Antibody Fv variants against the Fusarium crystal protein ET79

A tyrosine on a surface loop marked this site on ET79, a crystal protein from Fusarium. It lay among hydrophobic loop residues, next to strands bearing aspartates and histidines.

Target sequence: MPARSTQITIENHTSQDFHGGHGGLDHGIWSENIPDTIPKGQSGTMRAESDGIMSGDQGYVIYTSAAGNLQFDFDNPYVGDNSYHPSVPNQFNVSSSGGDGNNCIITYTITEKLGHGHK

Starting Fv: VH: QVQLVQSGAEVKKPGASVKVSCKASGYTSRHDLDHWVRQAPGQGLEWMGRIKPYFGDTKYAPRLQDRVTMTRDTSTSTVYMELSSLRSEDTAVYYCARSNREQVYNLKYWGQGTTVTVSS VL: DVVMTQSPLSLPVTLGQPASISCKSSQSLLPDEGNNLLNWFQQRPGQSPRRLIYEASKRDSGVPDRFSGSGSGTDFTLKISRVEAEDVGVYYCMQALQGPVTFGQGTRLEIK

A model of the two together, with the target as the first chain:
């Protein structure tokens, strides 16, 4: 088991596909690659893990949708709490669960806003 | 190298709030952390909390979490610590200090300190 | 919270003589990989704290080699091989392992 790992699950509960999946790591390696597409109504999974002493895993994942870009920044440091910073288009809501611990799962749930007057 | 420059001394009455600034110059990473540590006259050091200046997320010491707020302005590379409902016991020198994400509590760089005096 | 306990709290020393400061933590500061996450700071009168030692034994740049740190787990020591007048001040240990960050009570070093 790596010293640190972060599994990211993105649940697409919108009417739009998320495509062009890519990302980068400032620290660590991908142990499960970023899916190119997360179709509407489906989920995608990827995993980063530590590959060096006292470094943990840290990076980002980006998808494109018709509503705009989605970006998921994460940091599972060697010392300190994990941190996560999702950014989604204004038409969407994002919530998260999990993500604590050295070897963790963070789940993002992406939904469309109801009753939002700007769509 | 990083330099941290804090705002000037403040004199406040009990019940007021104070907001101290800390401006960073030099290298900045998205996951750098700015910490606030205070020292009452003749006393030791008390960690108050920290903020990630780029993302804005915060953690506060449990003893202070109801009265402390940390914010930042990314355009000026400045973080702020605001302490409300001031009491005479809050009279202290307030320091900002910076760590990086590799050792998030390793307070390598320190500001010059800001004296806050709370008196009637 | 990790409790940090320093001794002595007051340390009068003759110029040119060695000084030794003890710091004990309520839990191990040795992570599963890497070095002990224990720092030593010096605070001269009227100044900000200055980091002297990190990871229990590594000197920061610009710190004279008369300062050394040692220890592991829960027991740590800062030594000054020959005390100079400029060493007057308060010395703090600090655990960097977990939040909330905690300091020892401080050791006031004075020339007698």
């Amino acid at each position: 088991m790596p010293a640190r790992s972060t599994q990211i699950t993105i649940e697409n509960h919108t009417s739009q596909d998320f495509h062009g999946g890519h990302g980068g790591l400032d620290h660590g390696i991908w142990s499960e690659n970023i899916p190119d597409t997360i179709p509407k109504g489906q989920s995608g999974t990827m995993r980063a893990e530590s590959d060096g002493i006292m470094s943990g895993d840290q990076g980002y994942v980006i998808y494109t949708s018709a509503a705009g870009n989605l970006q998921f920044d994460f940091d599972n440091p060697y010392v300190g709490d994990n941190s996560y910073h999702p950014s989604v288009p204004n038409q969407f809501n994002v919530s998260s669960s999990g993500g604590d611990g050295n070897n963790c799962i963070i789940t993002y749930t992406i939904t469309e806003k109801l009753g939002h007057g700007h769509k | 190298q990083v330099q941290l420059v804090q705002s000037g001394a403040e004199v406040k009455k009990p019940g007021a709030s104070v907001k101290v600034s800390c401006k960073a110059s030099g290298y900045t990473s998205r996951h750098d952390l700015d910490h606030w540590v205070r020292q009452a006259p003749g006393q030791g050091l008390e960690w108050m909390g920290r903020i990630k200046p780029y993302f804005g997320d915060t953690k506060y010491a449990p003893r202070l979490q109801d009265r402390v707020t940390m914010t930042r302005d990314t355009s000026t590379s400045t973080v702020y610590m605001e302490l409300s409902s001031l009491r005479s016991e809050d009279t202290a020198v307030y320091y900002c200090a910076r760590s990086n994400r590799e050792q998030v509590y390793n307070l390598k760089y320190w500001g010059q300190g800001t004296t806050v005096t709370v008196s009637s | 919270d990790v409790v940090m306990t320093q001794s002595p709290l007051s340390l009068p020393v003759t110029l040119g003589q060695p000084a030794s400061i003890s710091c004990k933590s309520s839990q191990s500061l040795l992570p599963d990989e890497g070095n002990n996450l224990l720092n030593w700071f010096q605070q001269r009168p009227g100044q900000s704290p200055r980091r002297l030692i990190y990871e229990a034994s590594k000197r920061d740049s610009g710190v004279p080699d008369r300062f050394s740190g040692s220890g592991s787990g829960t027991d740590f020591t800062l030594k000054i091989s020959r005390v100079e007048a400029e060493d007057v001040g308060v010395y703090y240990c600090m655990q960097a392992l977990q939040g909330p960050v905690t300091f020892g009570q401080g050791t006031r070093l004075e020339i007698k």

Every structure here was modeled, and every statement about binding was predicted from those models rather than measured. Binder residues are marked HC (heavy chain) or LC (light chain), and unmarked residues belong to the target. Numbering runs sequentially along each chain. Each design was built on and compared with the reference, the best design up to that point, initially the starting Fv.

LC L97R replaced a CDR-L3 leucine that grazed Val79. Bearing this swap, the binder was predicted to bind less strongly. No reliable pose emerged, so contacts could not explain the loss, and the swap was dropped.

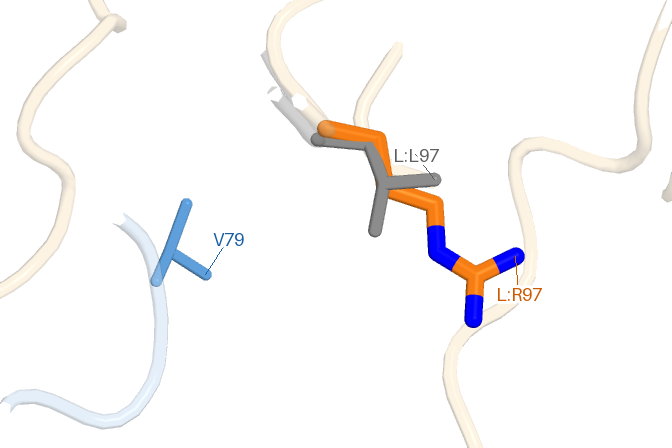
LC L97R near Val79, with the old side chain in gray, the new one in orange and the target in blue. These views use one predicted model apiece and draw its polar contacts as dashes; some don't hold up in repeat predictions, and the text doesn't count them.

LC E33D + LC L97N changed the same leucine and a CDR-L1 glutamate that lay against Ile53 and Tyr78, with a backbone hydrogen bond to the latter. In summary, the predicted change was neutral. LC Asp33 kept its hold on Tyr78 and added hydrogen bonding there but left Ile53, while LC Asn97 still brushed Val79. Small gains and losses may have canceled, and the reference stayed.

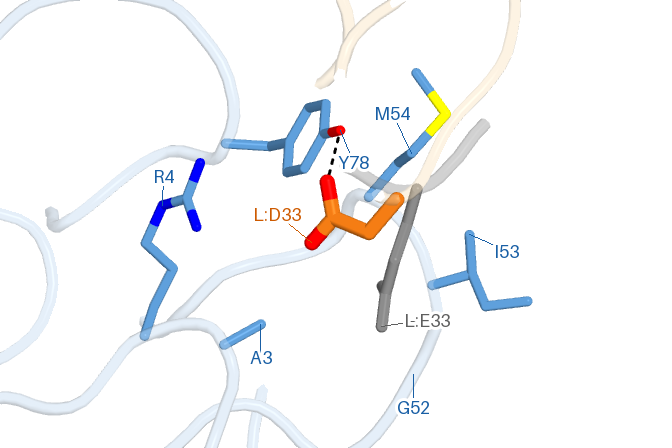
LC E33D with Ile53, Met54 and Tyr78.

HC F55N + LC G34Y altered a CDR-H2 phenylalanine resting on Asp73 and His85 and a CDR-L1 glycine that scarcely reached Ile53 and Met54. After these swaps, the binder showed a computed gain in affinity and became the reference. In a shifted pose, HC Asn55 hydrogen-bonded to Asp73 and made a backbone hydrogen bond with His85, while LC Tyr34 covered Met54 and Val79. An aromatic ring plausibly suited that hydrophobic patch, but neither swap was tested alone.

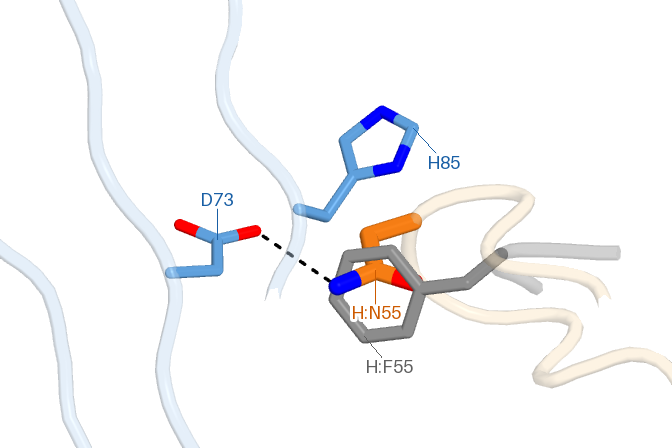
HC F55N with Asp73 and His85.

HC G56N + HC R101K changed a CDR-H2 glycine at the edge of His85 and a CDR-H3 arginine. The arginine had formed a salt bridge with Asp75, hydrogen-bonded to Gln58 and the Ser55 backbone, and pressed against His27 and Pro77. As a result of the pair, much of the predicted affinity was lost, and neither was kept. The pose was unresolved. Lysine may have failed to reproduce the arginine's hydrogen bonds, or CDR-H2 may have needed glycine's flexibility.

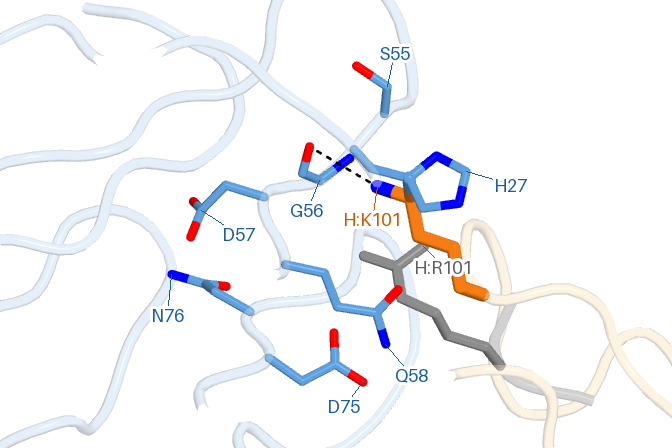
HC R101K with His27, Ser55, Gln58 and Asp75.

LC G99E put a glutamate in place of a CDR-L3 glycine that just reached Asp81. By prediction, it greatly impaired binding, and the reference stood. No dependable pose was found. Repulsion from Asp81 may have been costly in this particular background.

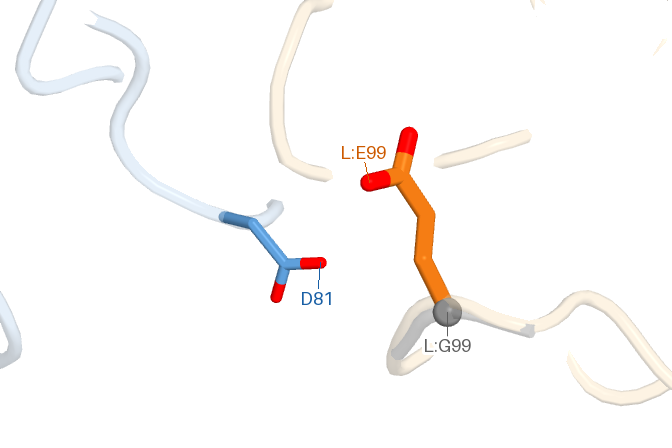
LC G99E laid onto the reference pose, beside Asp81.

HC R101N shortened the arginine that paired with Asp75 and reached His27, Ser55, Gln58 and Pro77. The computed verdict was a severely impaired binder, which was set aside. It could not be placed with confidence, suggesting that this reference's pose leaned on the arginine.

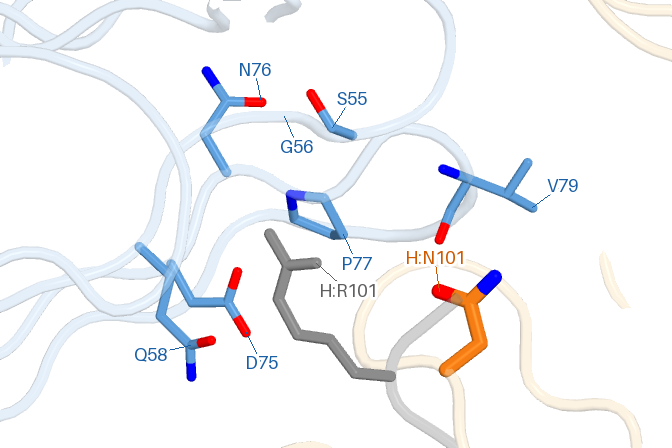
HC R101N laid onto the reference pose, with Ser55, Gln58, Asp75 and Pro77.

HC R30S + HC Y105A replaced a CDR-H1 arginine salt-bridged to Asp26 and a CDR-H3 tyrosine that lay against Asp81 and hydrogen-bonded to it. Bearing both, the binder was expected to bind far less strongly and was not carried forward. It had no trustworthy pose. Removing partners for the target's aspartates was a likely cause, though the blame could not be divided.

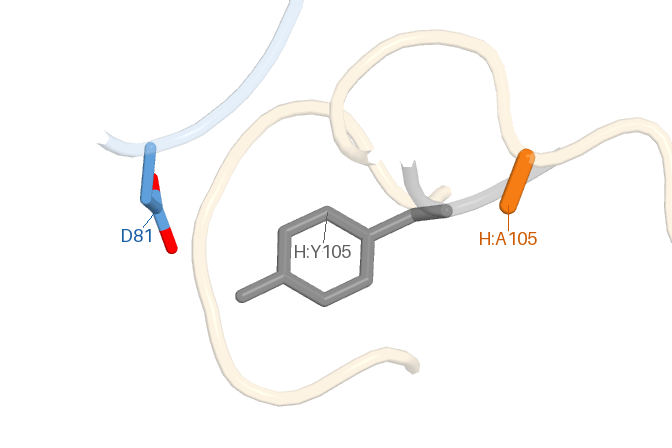
HC Y105A laid onto the reference pose, beside Asp81.

HC N55F + LC G99E restored phenylalanine where asparagine had bonded to Asp73 and His85, and again replaced the glycine near Asp81. In sum, the prediction was an improvement, and this design became the reference. The pose shifted: HC Phe55 rested on Asp73 and His85, HC Arg30 moved from Asp26 to Asp73, and HC Asp57 gained a hydrogen bond to His85. LC Glu99 sat close to the like-charged Asp81. Only HC position 55 separated this design from LC G99E alone, so phenylalanine apparently supported a pose that tolerated the glutamate. Whether the glutamate itself helped remained unknown.

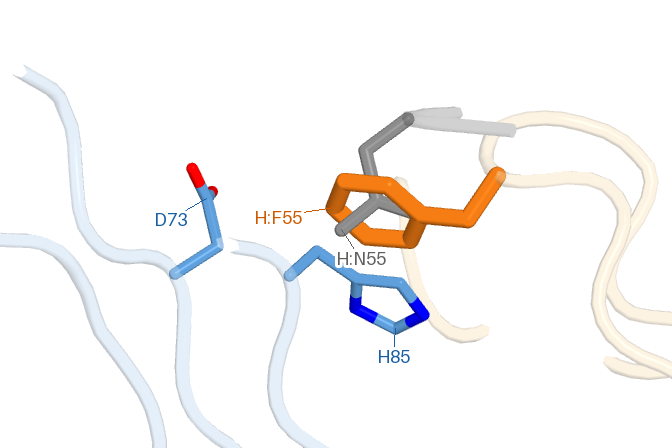
HC N55F with Asp73 and His85.

HC H31Y enlarged a CDR-H1 histidine lying against Gln58 and Asp75. After the swap, the binder showed a modeled loss in affinity, so histidine stayed. The tyrosine touched the same residues, but HC Lys52 lost its salt bridge to Asp75. The larger ring may have disturbed that pairing, outweighing new hydrogen bonds from HC Arg101 to the target backbone.

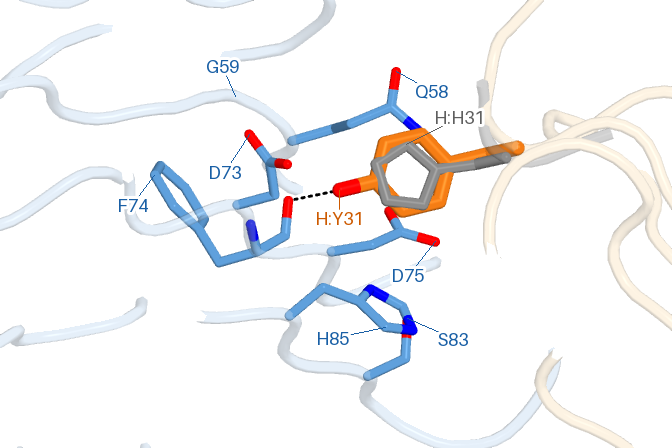
HC H31Y with Gln58, Asp73 and Asp75.

HC R101N was then made in the current reference, where the arginine paired with Asp75 and lay against His27, Gln58 and Pro77. As a result, predicted affinity was gained, and the swap was kept. The asparagine held no steady contact, but HC Arg50 formed a salt bridge with Asp81, and HC Gln103 settled on His27 and hydrogen-bonded to the Gly56 backbone. The smaller residue perhaps let these others engage. The same swap had fared far worse before HC N55F + LC G99E, so its effect depended on the background.

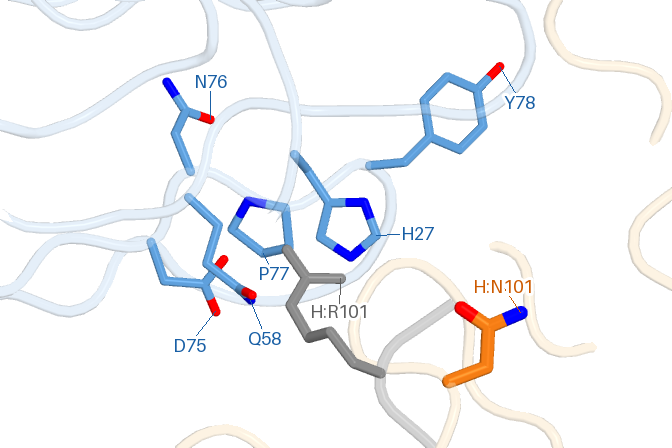
HC R101N with His27, Gln58, Asp75 and Pro77.

HC R50Y + HC K52R changed CDR-H2 residues salt-bridged to Asp81 and Asp75, respectively. The pair was predicted to impair binding heavily and was dropped. HC Tyr50 found no steady partner, HC Arg52 hydrogen-bonded to Ser83 instead of pairing with Asp75, and HC Gln103 lost its hold on His27, Gly56 and Tyr78. The broken charge pairs probably contributed.

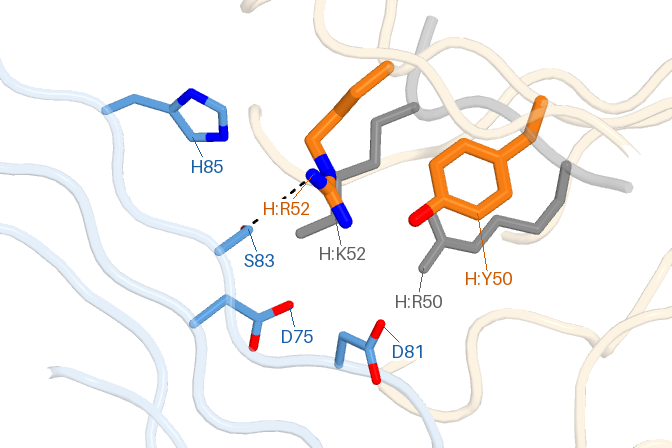
HC R50Y + HC K52R with Asp75, Asp81, Ser83 and His85.

HC S29N + LC E55R altered a CDR-H1 serine that grazed Gln58 and a CDR-L2 glutamate resting on Met54. The modeled verdict was an impaired binder, and the reference stood. HC Asn29 only brushed Asp26 and Gln58, LC Arg55 still lay on Met54, and HC Asp57 no longer packed against His85. These small changes did not clearly explain the loss.

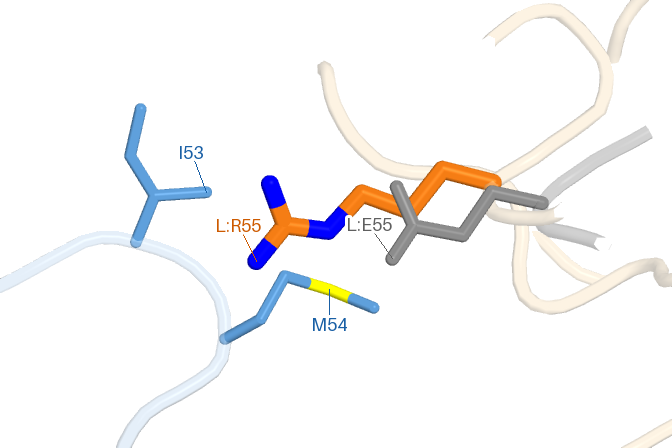
LC E55R with Ile53 and Met54.

LC L37V trimmed a CDR-L1 leucine that sat against Met54 and Tyr78. Bearing the valine, the binder was predicted to bind more strongly and became the reference. LC Val37 hardly reached Met54, while HC Gln103 traded a hydrogen bond to the Tyr78 backbone for one to His27. Since direct contact shrank, the benefit was probably indirect, perhaps a better seating of CDR-H3.

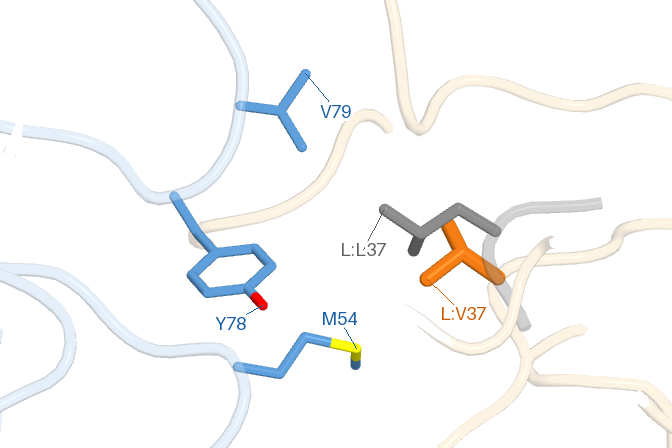
LC L37V with Met54, Tyr78 and Val79.

HC K52R + LC Y34G replaced the lysine paired with Asp75 and the tyrosine that now rested on Ile53. The predicted result was a large setback, and neither was kept. HC Arg52 retained the salt bridge and added a hydrogen bond to Ser83, but LC Gly34 merely skimmed Ile53 and Met54. HC Arg50 lost its salt bridge to Asp81, and HC Gln103 its hydrogen bond to His27. The missing ring, crowding by the bulkier arginine, or both could have been responsible.

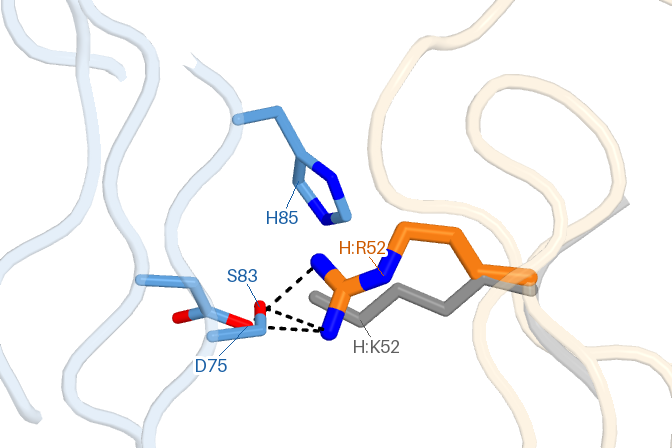
HC K52R with Asp75, Ser83 and His85.

LC E55Y changed the CDR-L2 glutamate, by then only lightly touching Met54. After the swap, computed affinity was about level with the reference, which was retained. The tyrosine lay against Met54, HC Gln103 hydrogen-bonded to Ser55, and LC Asp32 met Ile53. The added contacts brought no clear benefit, suggesting that this position had little to gain from packing on Met54.

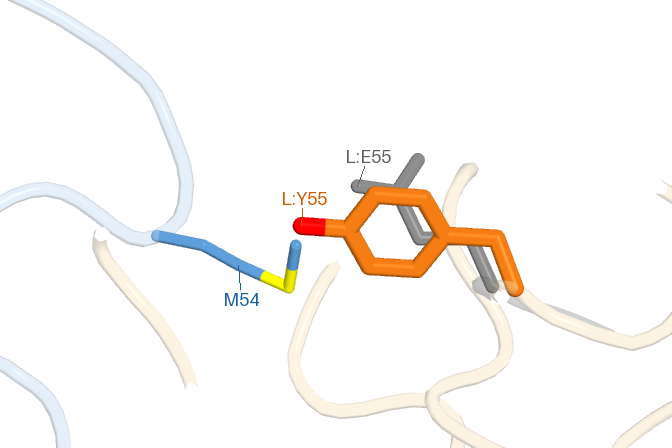
LC E55Y with Met54.

HC D57L + HC K59H replaced a CDR-H2 aspartate hydrogen-bonded to Ser83 and His85 and a nearby lysine salt-bridged to Asp81. Together they were expected to impair binding severely and were discarded. HC Leu57 just grazed Ser83 and Tyr84, HC His59 offered Asp81 only a hydrogen bond, and HC Arg50 lost its salt bridge there too. A leucine side chain cannot hydrogen-bond and histidine is mostly uncharged, so the pair likely weakened this polar network.

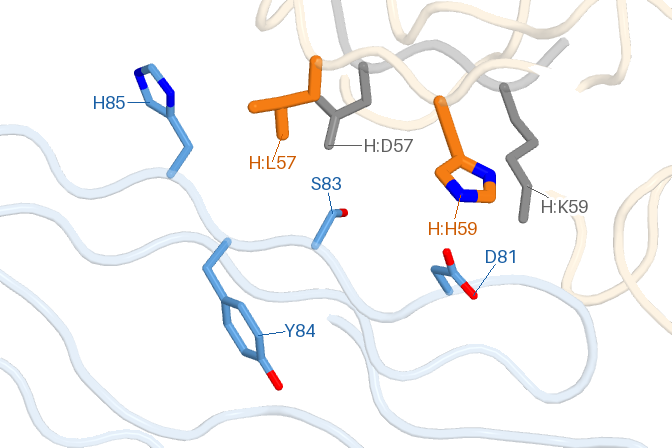
HC D57L + HC K59H with Asp81, Ser83, Tyr84 and His85.

HC R30H + HC Q103L changed the arginine paired with Asp73 and the CDR-H3 glutamine that hydrogen-bonded to His27 and lay against it and Ser55. As a result, predicted affinity fell sharply, and the reference stayed. HC His30 reduced the salt bridge to a hydrogen bond, and HC Leu103 kept the packing without the bond to His27. Either weakened polar contact could have accounted for the fall.

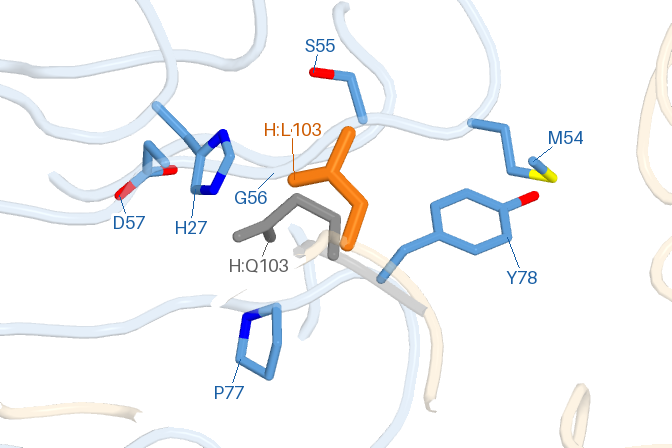
HC Q103L with His27, Ser55 and Gly56.

The best design overall was the reference established by LC L37V. It differed from the starting Fv by HC R101N + LC G34Y + LC L37V + LC G99E and was predicted to bind far more strongly, with a confidently modeled interface.

Final Fv: VH: QVQLVQSGAEVKKPGASVKVSCKASGYTSRHDLDHWVRQAPGQGLEWMGRIKPYFGDTKYAPRLQDRVTMTRDTSTSTVYMELSSLRSEDTAVYYCARSNNEQVYNLKYWGQGTTVTVSS VL: DVVMTQSPLSLPVTLGQPASISCKSSQSLLPDEYNNVLNWFQQRPGQSPRRLIYEASKRDSGVPDRFSGSGSGTDFTLKISRVEAEDVGVYYCMQALQEPVTFGQGTRLEIK

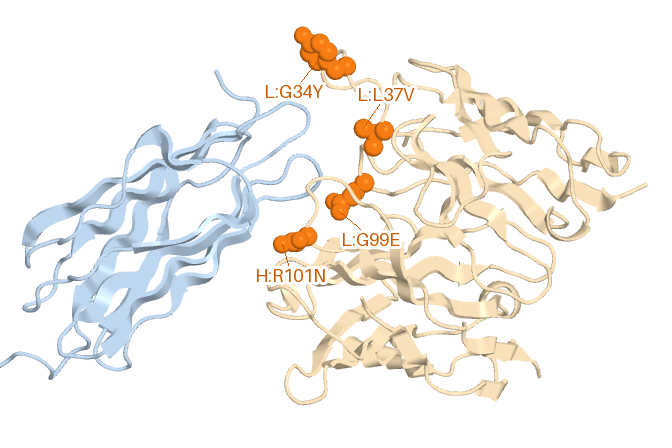
The whole final complex, with the target in pale blue, the binder in pale orange and side chains that differ from the start as orange spheres.

The predictions favored a heavy chain that met the target's aspartates with positive charge: HC Arg30 at Asp73, HC Lys52 at Asp75, and HC Arg50 and HC Lys59 at Asp81. They also favored hydrogen-bonding side chains, with HC Asp57 at Ser83 and His85, HC Asn101 at Gln58 and HC Gln103 at His27, alongside the ring of HC Phe55 over Asp73 and His85. The hydrophobic loops were best matched by nonpolar or aromatic residues: LC Tyr34 on Ile53, LC Pro31 on Tyr78, HC Val104 on Met54 and Val79, and HC Tyr105 on Val79, with a compact valine at LC position 37.

The models argued against tyrosine at HC position 31, arginine at LC position 97, and combinations that stripped partners from the acidic face, although paired swaps left individual contributions uncertain. HC Asn101 and LC Glu99 were tolerated only in designs carrying HC Phe55, so the predictions favored keeping those residues together.